Substitutions in an antibody Fv against a Streptomyces protein

The target is a peptidoglycan binding-like domain-containing protein from an unclassified Streptomyces.

Target sequence, possibly one domain of the protein: MSSAAGPVSGARVLSTGSHGGQVKDLQRRLTQINLYTGPTDGRYSTDVADAVHRYQAARGIDEDAGVYGPETRAALESETRRG

Starting Fv, with heavy and light chains each numbered sequentially: VH: QVQLQQWGAGLLKPSETLSLTCAVYGGSLSGHGWSWIRQPPGKGLEWIGEIYASGRASYNPSLKSRVTMSVDTSKNQFSLKVSSVTAADTAVYFCARRMGRRIKGLVWGKGTTVTVSS VL: QSVLTQPPSASGTPGQRVSISCSGSSSNVGNSGVWWYQQLPGTAPKLLIFLNNQRPSGVPDRFSGSKSGTSASLAISGLRSEDEADYYCAAYDKSLGAYVFGTGTKVTVL

Predicted structure:
Amino acid sequence: MSSAAGPVSGARVLSTGSHGGQVKDLQRRLTQINLYTGPTDGRYSTDVADAVHRYQAARGIDEDAGVYGPETRAALESETRRG
Amino acid sequence: QVQLQQWGAGLLKPSETLSLTCAVYGGSLSGHGWSWIRQPPGKGLEWIGEIYASGRASYNPSLKSRVTMSVDTSKNQFSLKVSSVTAADTAVYFCARRMGRRIKGLVWGKGTTVTVSS
Amino acid sequence: QSVLTQPPSASGTPGQRVSISCSGSSSNVGNSGVWWYQQLPGTAPKLLIFLNNQRPSGVPDRFSGSKSGTSASLAISGLRSEDEADYYCAAYDKSLGAYVFGTGTKVTVL
Repeated sequence: MSSAAGPVSGARVLSTGSHGGQVKDLQRRLTQINLYTGPTDGRYSTDVADAVHRYQAARGIDEDAGVYGPETRAALESETRRG
Repeated sequence: QVQLQQWGAGLLKPSETLSLTCAVYGGSLSGHGWSWIRQPPGKGLEWIGEIYASGRASYNPSLKSRVTMSVDTSKNQFSLKVSSVTAADTAVYFCARRMGRRIKGLVWGKGTTVTVSS
Repeated sequence: QSVLTQPPSASGTPGQRVSISCSGSSSNVGNSGVWWYQQLPGTAPKLLIFLNNQRPSGVPDRFSGSKSGTSASLAISGLRSEDEADYYCAAYDKSLGAYVFGTGTKVTVL
């Protein structure tokens, strides 16, 4: 699982209340860059939303704060590896 | 293409509340963050906070207890209030689109000079 | 208050290269893209560099940025009289949950 992956085709916008494998992947990527310290449980908590907001701020991404949209996903995936 | 126009009272007495408004033209508040930044005379820039059309806001912790931001989506405006002002709040206040990646999205108001007198 | 340290001034003659440092910490420069702004007297700041080393359209390539660890640098090559301005770095501080600016550097063209 070390090869770089481009944006996932059919990827959905994730936000508070989202769950599943895409949320687990997000949590692991945010952990790689030291913006998330919570569990990789596949649940998009307010802690995940806060970490996404901090990432957006640190990278100048002007999407809805705390919402994992396409620009945020593309940026995060370009600098992290699938866990 | 996006333009910001800002206004508010420029002269305040200590303990009053500073209130500034910024109107967005040529674009929508939605989908973007909107910031207030201030600059005391002869000094550097200080980020005050940002707000989104949803009403979600983040504030500089050094000011958080005295600062409130709001949006009025029907007027396409966002606003800043700073309570209990002192001479230390004397500054030029700028509204701006939040810090981002590209010049097309980088829009600042012209600034409003706020003086807190004794 | 500012948490990023810059030299208060820098100077050079026309045609020279001037560099401005921006010293931060692991919670800001070490974990955030760095922005650089130019502020001419009496005006709002203008973005020169975003995400460490990226130039917006319309910014001359004689402005360049870099970052290493918790420090960043803006370089101005081929210095011109119109470059006389204040320069600020900025970054997001994840511990504060806020953007922070540098202390500012006044560049003088001699």

All structures and binding outcomes here come from computation, and none has been measured.

The first trial substitutes K to D at light position 94. Following this substitution, the complex is predicted to be more stable. The lysine lies against target L35 and hydrogen-bonds to the backbone of target N34, whereas the aspartate forms a salt bridge with target R54. A negative charge probably suits the neighborhood of this arginine better than a positive one. Light D94 joins the running best.

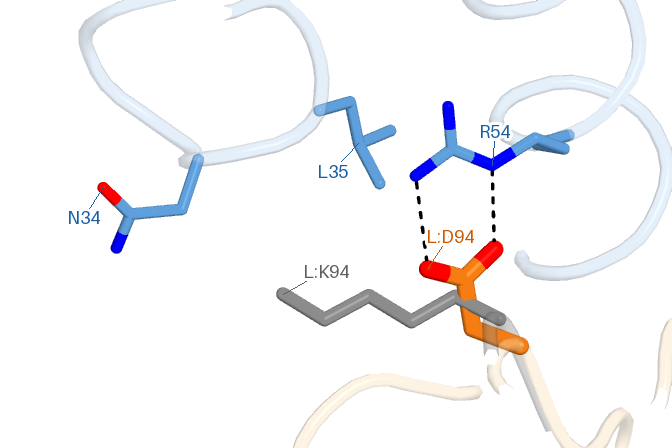
Light K to D at position 94 near target N34, L35 and R54, with the old side chain gray, the new one orange and target residues blue. In every panel, a dashed line is a polar contact in that particular model; the text follows the consensus of the predictions, so the two can differ.

Next comes S to E at light position 32. With it, the Fv is predicted to grip the target far worse. The serine nestles against A58 in a target helix and hydrogen-bonds to its backbone. The variant cannot be placed reliably on the target, so its contacts are unknown, but a long, charged side chain may not fit here. Serine stays.

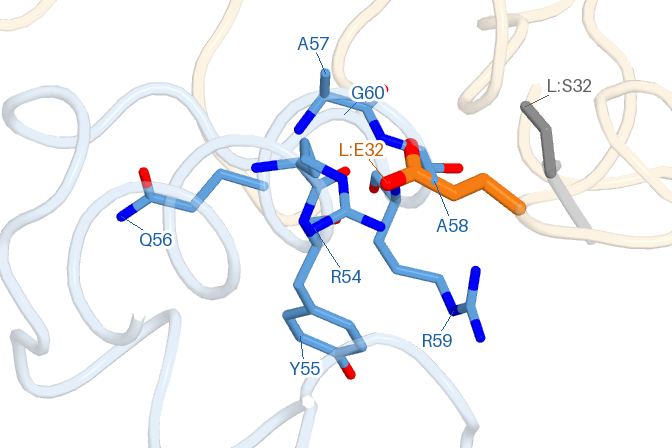
Light S to E at position 32, overlaid on the earlier design's pose beside target R54 through G60.

In the second heavy loop, the substitution is S to Y at position 58. Modelled engagement of the target intensifies. The serine only grazes target H53, while the tyrosine rests against both H53 and A65. Heavy R56 gives up its contact with target H53 and its hydrogen bond to the backbone of target A65, but the ring's broad surface apparently more than compensates. Heavy Y58 is carried forward.

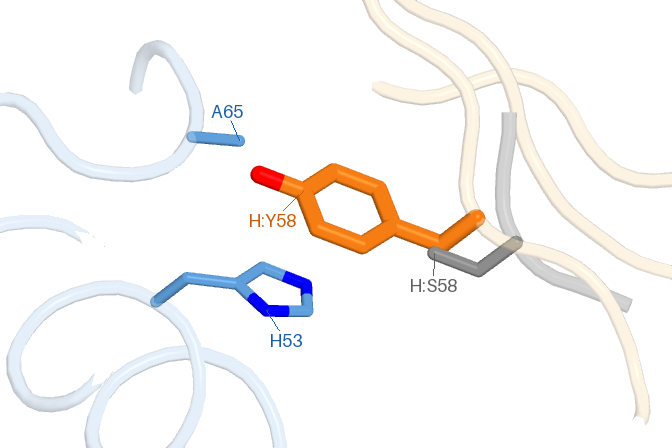
Heavy S to Y at position 58, with target H53 and A65.

The computed outcome of S to T at light position 32 is a destabilized complex. Both residues touch target A58, but heavy R101 now loses contact with target G60 and I61, as does light Y92 with target R54. Threonine's extra methyl group may nudge the Fv out of place, and serine is retained.

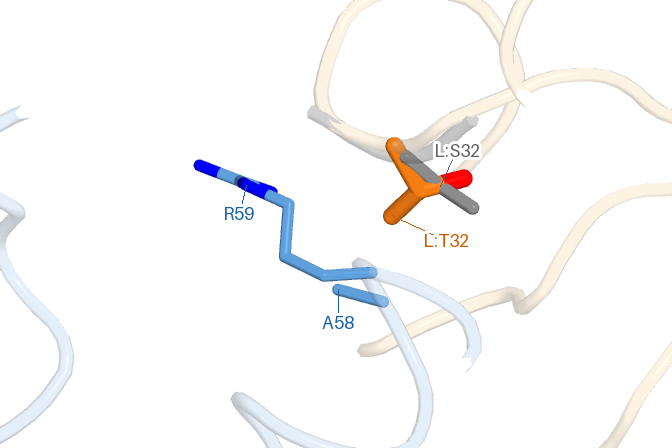
Light S to T at position 32, with target A58 and R59.

When it comes to Y to N at heavy position 58, predicted binding gets worse. Asparagine hydrogen-bonds to target H53 in place of the ring's packing against H53 and A65, and light Y92 parts from target R54. The polar contact seems worth less than the aromatic surface, so tyrosine remains.

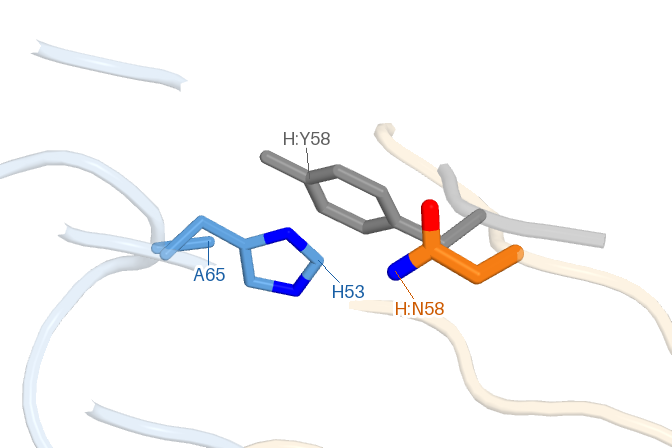
Heavy Y to N at position 58, with target H53 and A65.

Following Y to T at heavy position 58, the modelled complex is less stable. Threonine, like the original serine, only brushes target H53. Heavy R56 picks up contact with target A65, while heavy R101 loses its packing against target G60 and I61. Tyrosine is kept, and the series suggests that short side chains cannot span this patch.

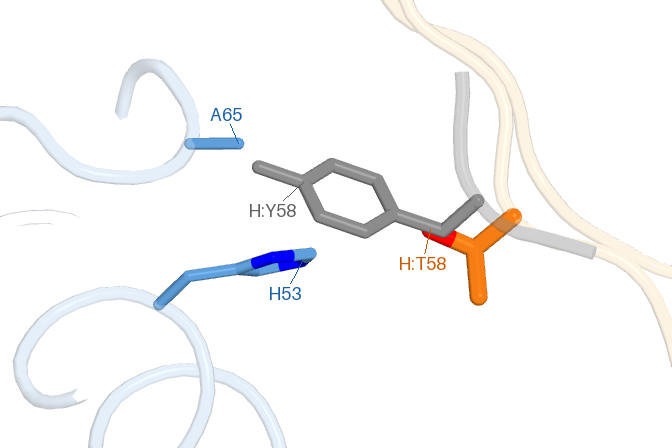
Heavy Y to T at position 58, with target H53 and A65.

With S to Y at light position 32, the Fv is expected to grip the target far worse. The serine fits against target A58, but the tyrosine variant yields no dependable arrangement to inspect. Crowding against the helix is a plausible cause. The running best is unchanged.

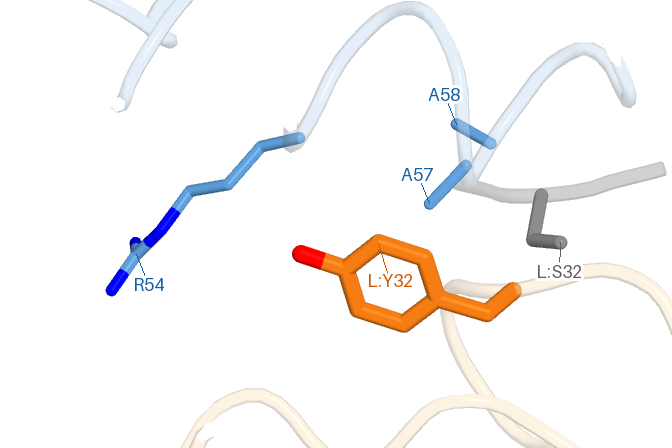
Light S to Y at position 32, with target R54, A57 and A58.

The next trial is D to E at light position 94. Predicted engagement of the target wanes. Glutamate keeps the salt bridge with target R54 and also lies along that residue, and heavy R56 regains a hydrogen bond to the backbone of target A65. These contacts do not explain the decline, although a longer, more flexible side chain may cost more to hold still. Aspartate stays.

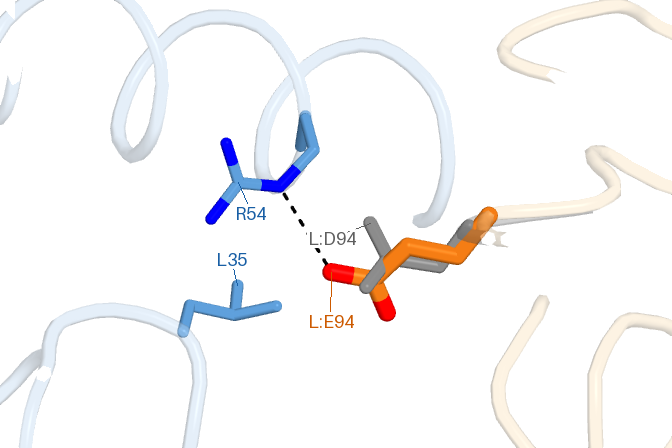
Light D to E at position 94, with target L35 and R54.

Substituting Y to F at heavy position 52 leaves the computed stability of the complex about the same. The ring still meets target A65 and now also D64. Heavy R98 gains contact with target A57, while heavy R101 no longer rests against target G60 and I61. The hydroxyl appears dispensable, but removing it offers no clear gain, so tyrosine remains.

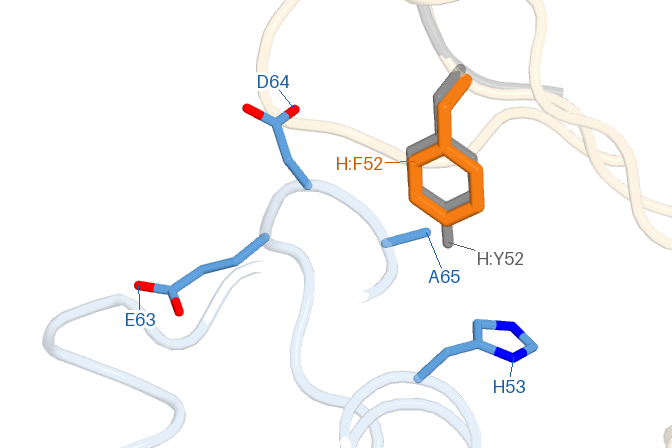
Heavy Y to F at position 52, with target H53, E63, D64 and A65.

As for G to Y at heavy position 100, predicted binding stays about where it was. The glycine, in the third heavy loop, hardly reaches target G60. Tyrosine settles against target D62, but heavy R101 loses its hydrogen bond to the backbone of target R59. Gain and loss may cancel, and the substitution is not carried forward.

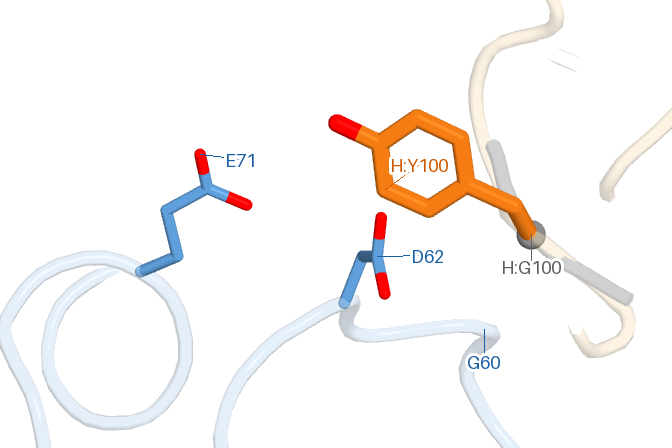
Heavy G to Y at position 100, with target G60, D62 and E71.

Following Y to L at light position 99, the complex is predicted to be less stable. The tyrosine covers target A57 and hydrogen-bonds to its backbone, whereas leucine makes no lasting contact. Target D62 also trades a hydrogen bond with heavy H32 for one with the backbone of heavy R102. Leucine probably lacks both the reach and the polar tip that this site favors. Tyrosine is retained.

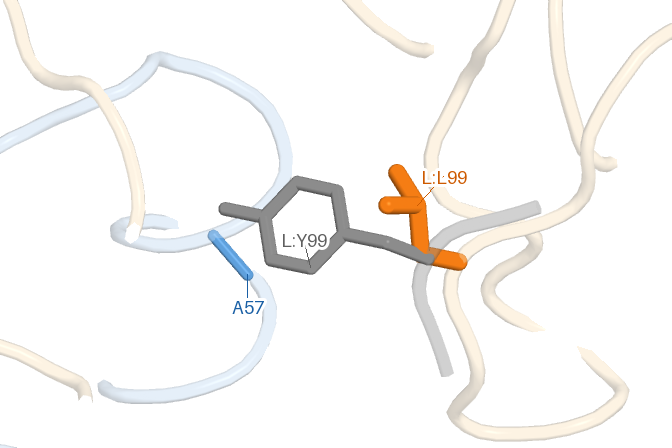
Light Y to L at position 99, with target A57.

With N to F at light position 31, the modelled Fv grips the target better. The hydrogen bond from this position to target R59 uses the light backbone, so it survives the substitution. The new ring adds packing against target L35 and A58, although heavy R101 loses its packing against target G60. Covering these nonpolar side chains is the likely benefit. Light F31 enters the running best.

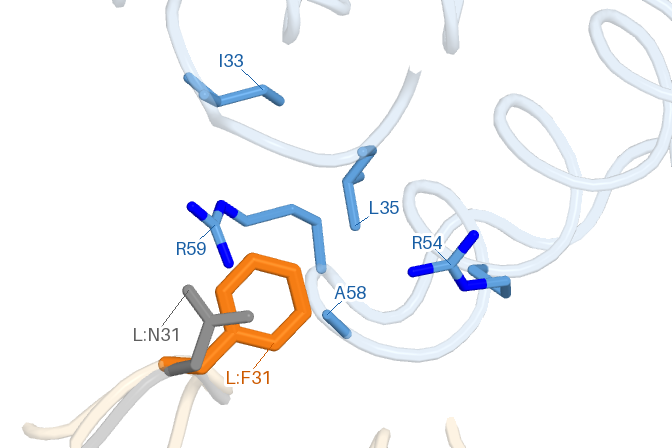
Light N to F at position 31, with target I33, L35, R54, A58 and R59.

After H to G at heavy position 32, computed engagement of the target persists largely unchanged. The histidine leans on target D62 and hydrogen-bonds to it, while glycine scarcely meets target D62 or D64. Heavy R101 also loses its hydrogen bond to the backbone of target R59. Heavy R97, however, gains a salt bridge with target D62, which may make up the difference. Histidine stays.

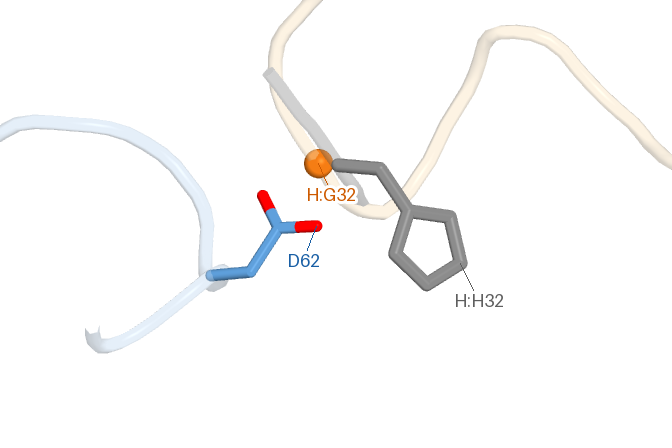
Heavy H to G at position 32, with target D62.

The predicted outcome of G to A at heavy position 33 is a complex of about equal stability. The glycine backbone hydrogen-bonds to target D62, but alanine has no consistent contact. Heavy R98 loses its packing against target D62, perhaps offset by heavy Y52 meeting target H53. Glycine is kept.

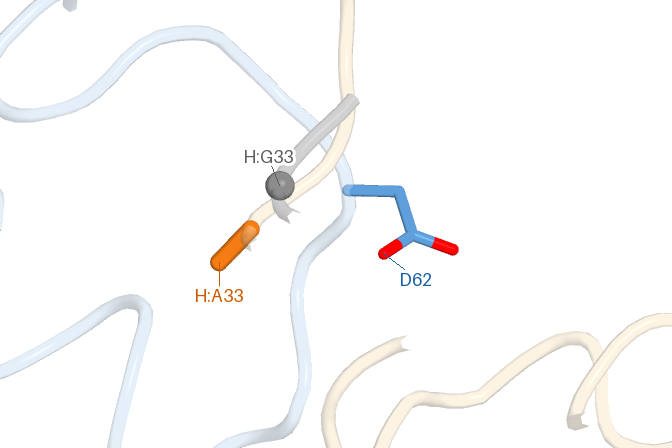
Heavy G to A at position 33, with target D62.

When it comes to R to Y at heavy position 97, modelled binding stays roughly level. In the running best the arginine only skims target D62, and tyrosine finds no steady partner. Hydrogen bonds disappear between heavy G33, R98 and R101 and target D62, I61 and R59, respectively. In exchange, the heavy G100 backbone bonds to target D62, heavy R98 meets target G60, and heavy R101 meets target E71. The loops seem to rearrange without net benefit, so arginine remains.

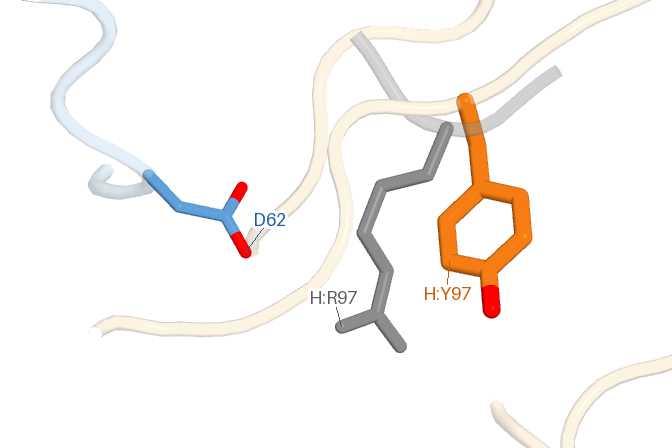
Heavy R to Y at position 97, with target D62.

Following S to F at light position 32, the computed complex is far less stable. Phenylalanine still touches target A58 but lacks serine's hydrogen bond to its backbone. Light F31 loses its bond to target R59, and packing is lost between light Y92 and target A58 and between heavy R98 and target D62. A bulky group here probably pushes its neighbors off the target, consistent with the other replacements at this position. Serine stays.

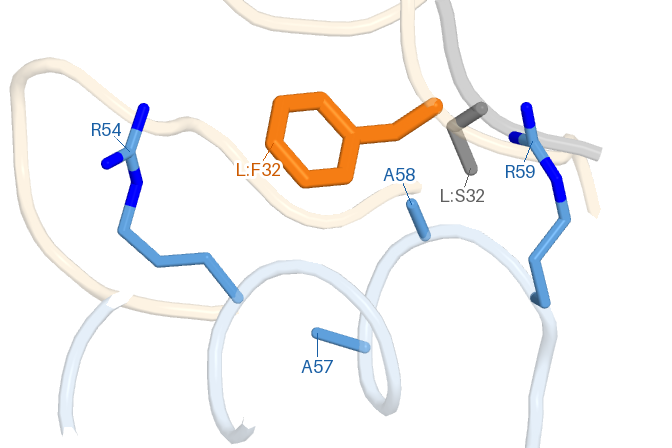
Light S to F at position 32, with target R54, A57, A58 and R59.

With G to R at heavy position 31, the Fv is predicted to grip the target about the same. Both residues make only glancing contact with target D62, E63 and D64, and heavy Y52 loses touch with target D64. Despite the nearby acids, no salt bridge forms, suggesting that proximity to opposite charges is not enough. The substitution is set aside.

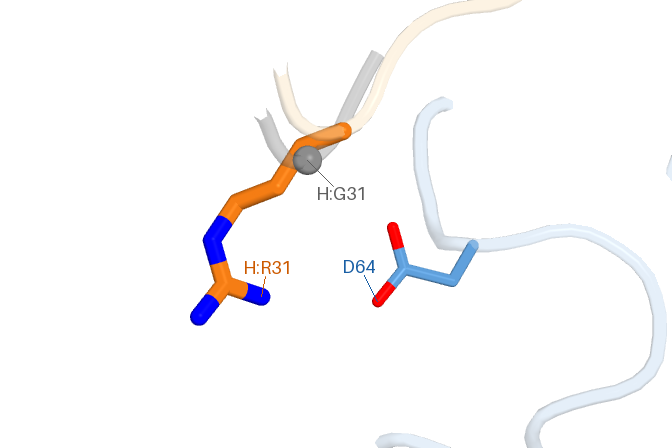
Heavy G to R at position 31, with target D64.

After G to F at heavy position 33, modelled engagement of the target wanes. The backbone hydrogen bond to target D62 persists, the ring meets target H53 and A65, and heavy Y52 gains contacts with target E63 and the D64 backbone. Heavy R98 loses its packing against target D62, but that also happens with the tolerated alanine, so the contacts do not explain the result. Fitting in the ring may strain the loops. Glycine is retained.

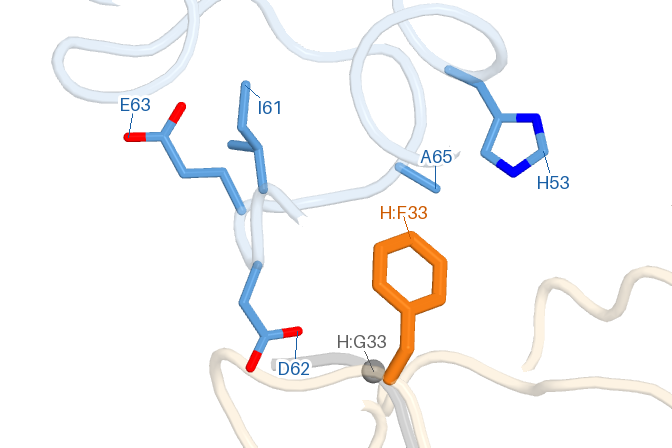
Heavy G to F at position 33, with target H53, I61, D62, E63 and A65.

The best design overall combines K to D at light position 94, S to Y at heavy position 58 and N to F at light position 31. It is predicted to bind far better than the start, and its interface is modelled with confidence.

Its sequence is: VH: QVQLQQWGAGLLKPSETLSLTCAVYGGSLSGHGWSWIRQPPGKGLEWIGEIYASGRAYYNPSLKSRVTMSVDTSKNQFSLKVSSVTAADTAVYFCARRMGRRIKGLVWGKGTTVTVSS VL: QSVLTQPPSASGTPGQRVSISCSGSSSNVGFSGVWWYQQLPGTAPKLLIFLNNQRPSGVPDRFSGSKSGTSASLAISGLRSEDEADYYCAAYDDSLGAYVFGTGTKVTVL

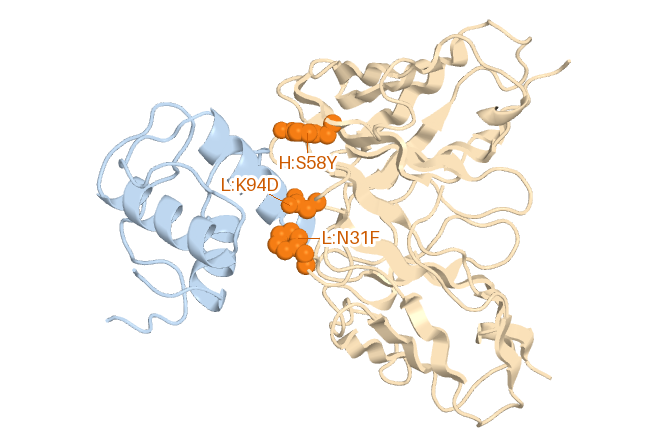
The whole final complex, with the target pale blue, the Fv pale orange and the side chains that differ from the start as orange spheres.

The predictions favor a binder that fits closely around the target helix at H53 to R59 and the following loop through A65. On the light chain, they favor a nonpolar ring at position 31 against target L35 and A58, a small serine at 32 against target A58, and a tyrosine at 99 that reaches the backbone of target A57. At light position 94, aspartate is preferred to glutamate or lysine beside target R54. Light G33, W35, L51 and Y92 complete this side of the modelled interface but are untested.

On the heavy chain, the predictions favor an aromatic side chain at position 58 spanning target H53 and A65, and a small residue at 33. Either tyrosine or phenylalanine serves at 52. Heavy R98, R101 and R102, also untested, contact target R59 through D62 and E71, while the substitutions tried at heavy 31, 32, 97 and 100 make little difference.

Above all, the predictions argue against enlarging light S32. They also disfavor a bulky ring at heavy 33, short polar side chains at heavy 58 and leucine at light 99.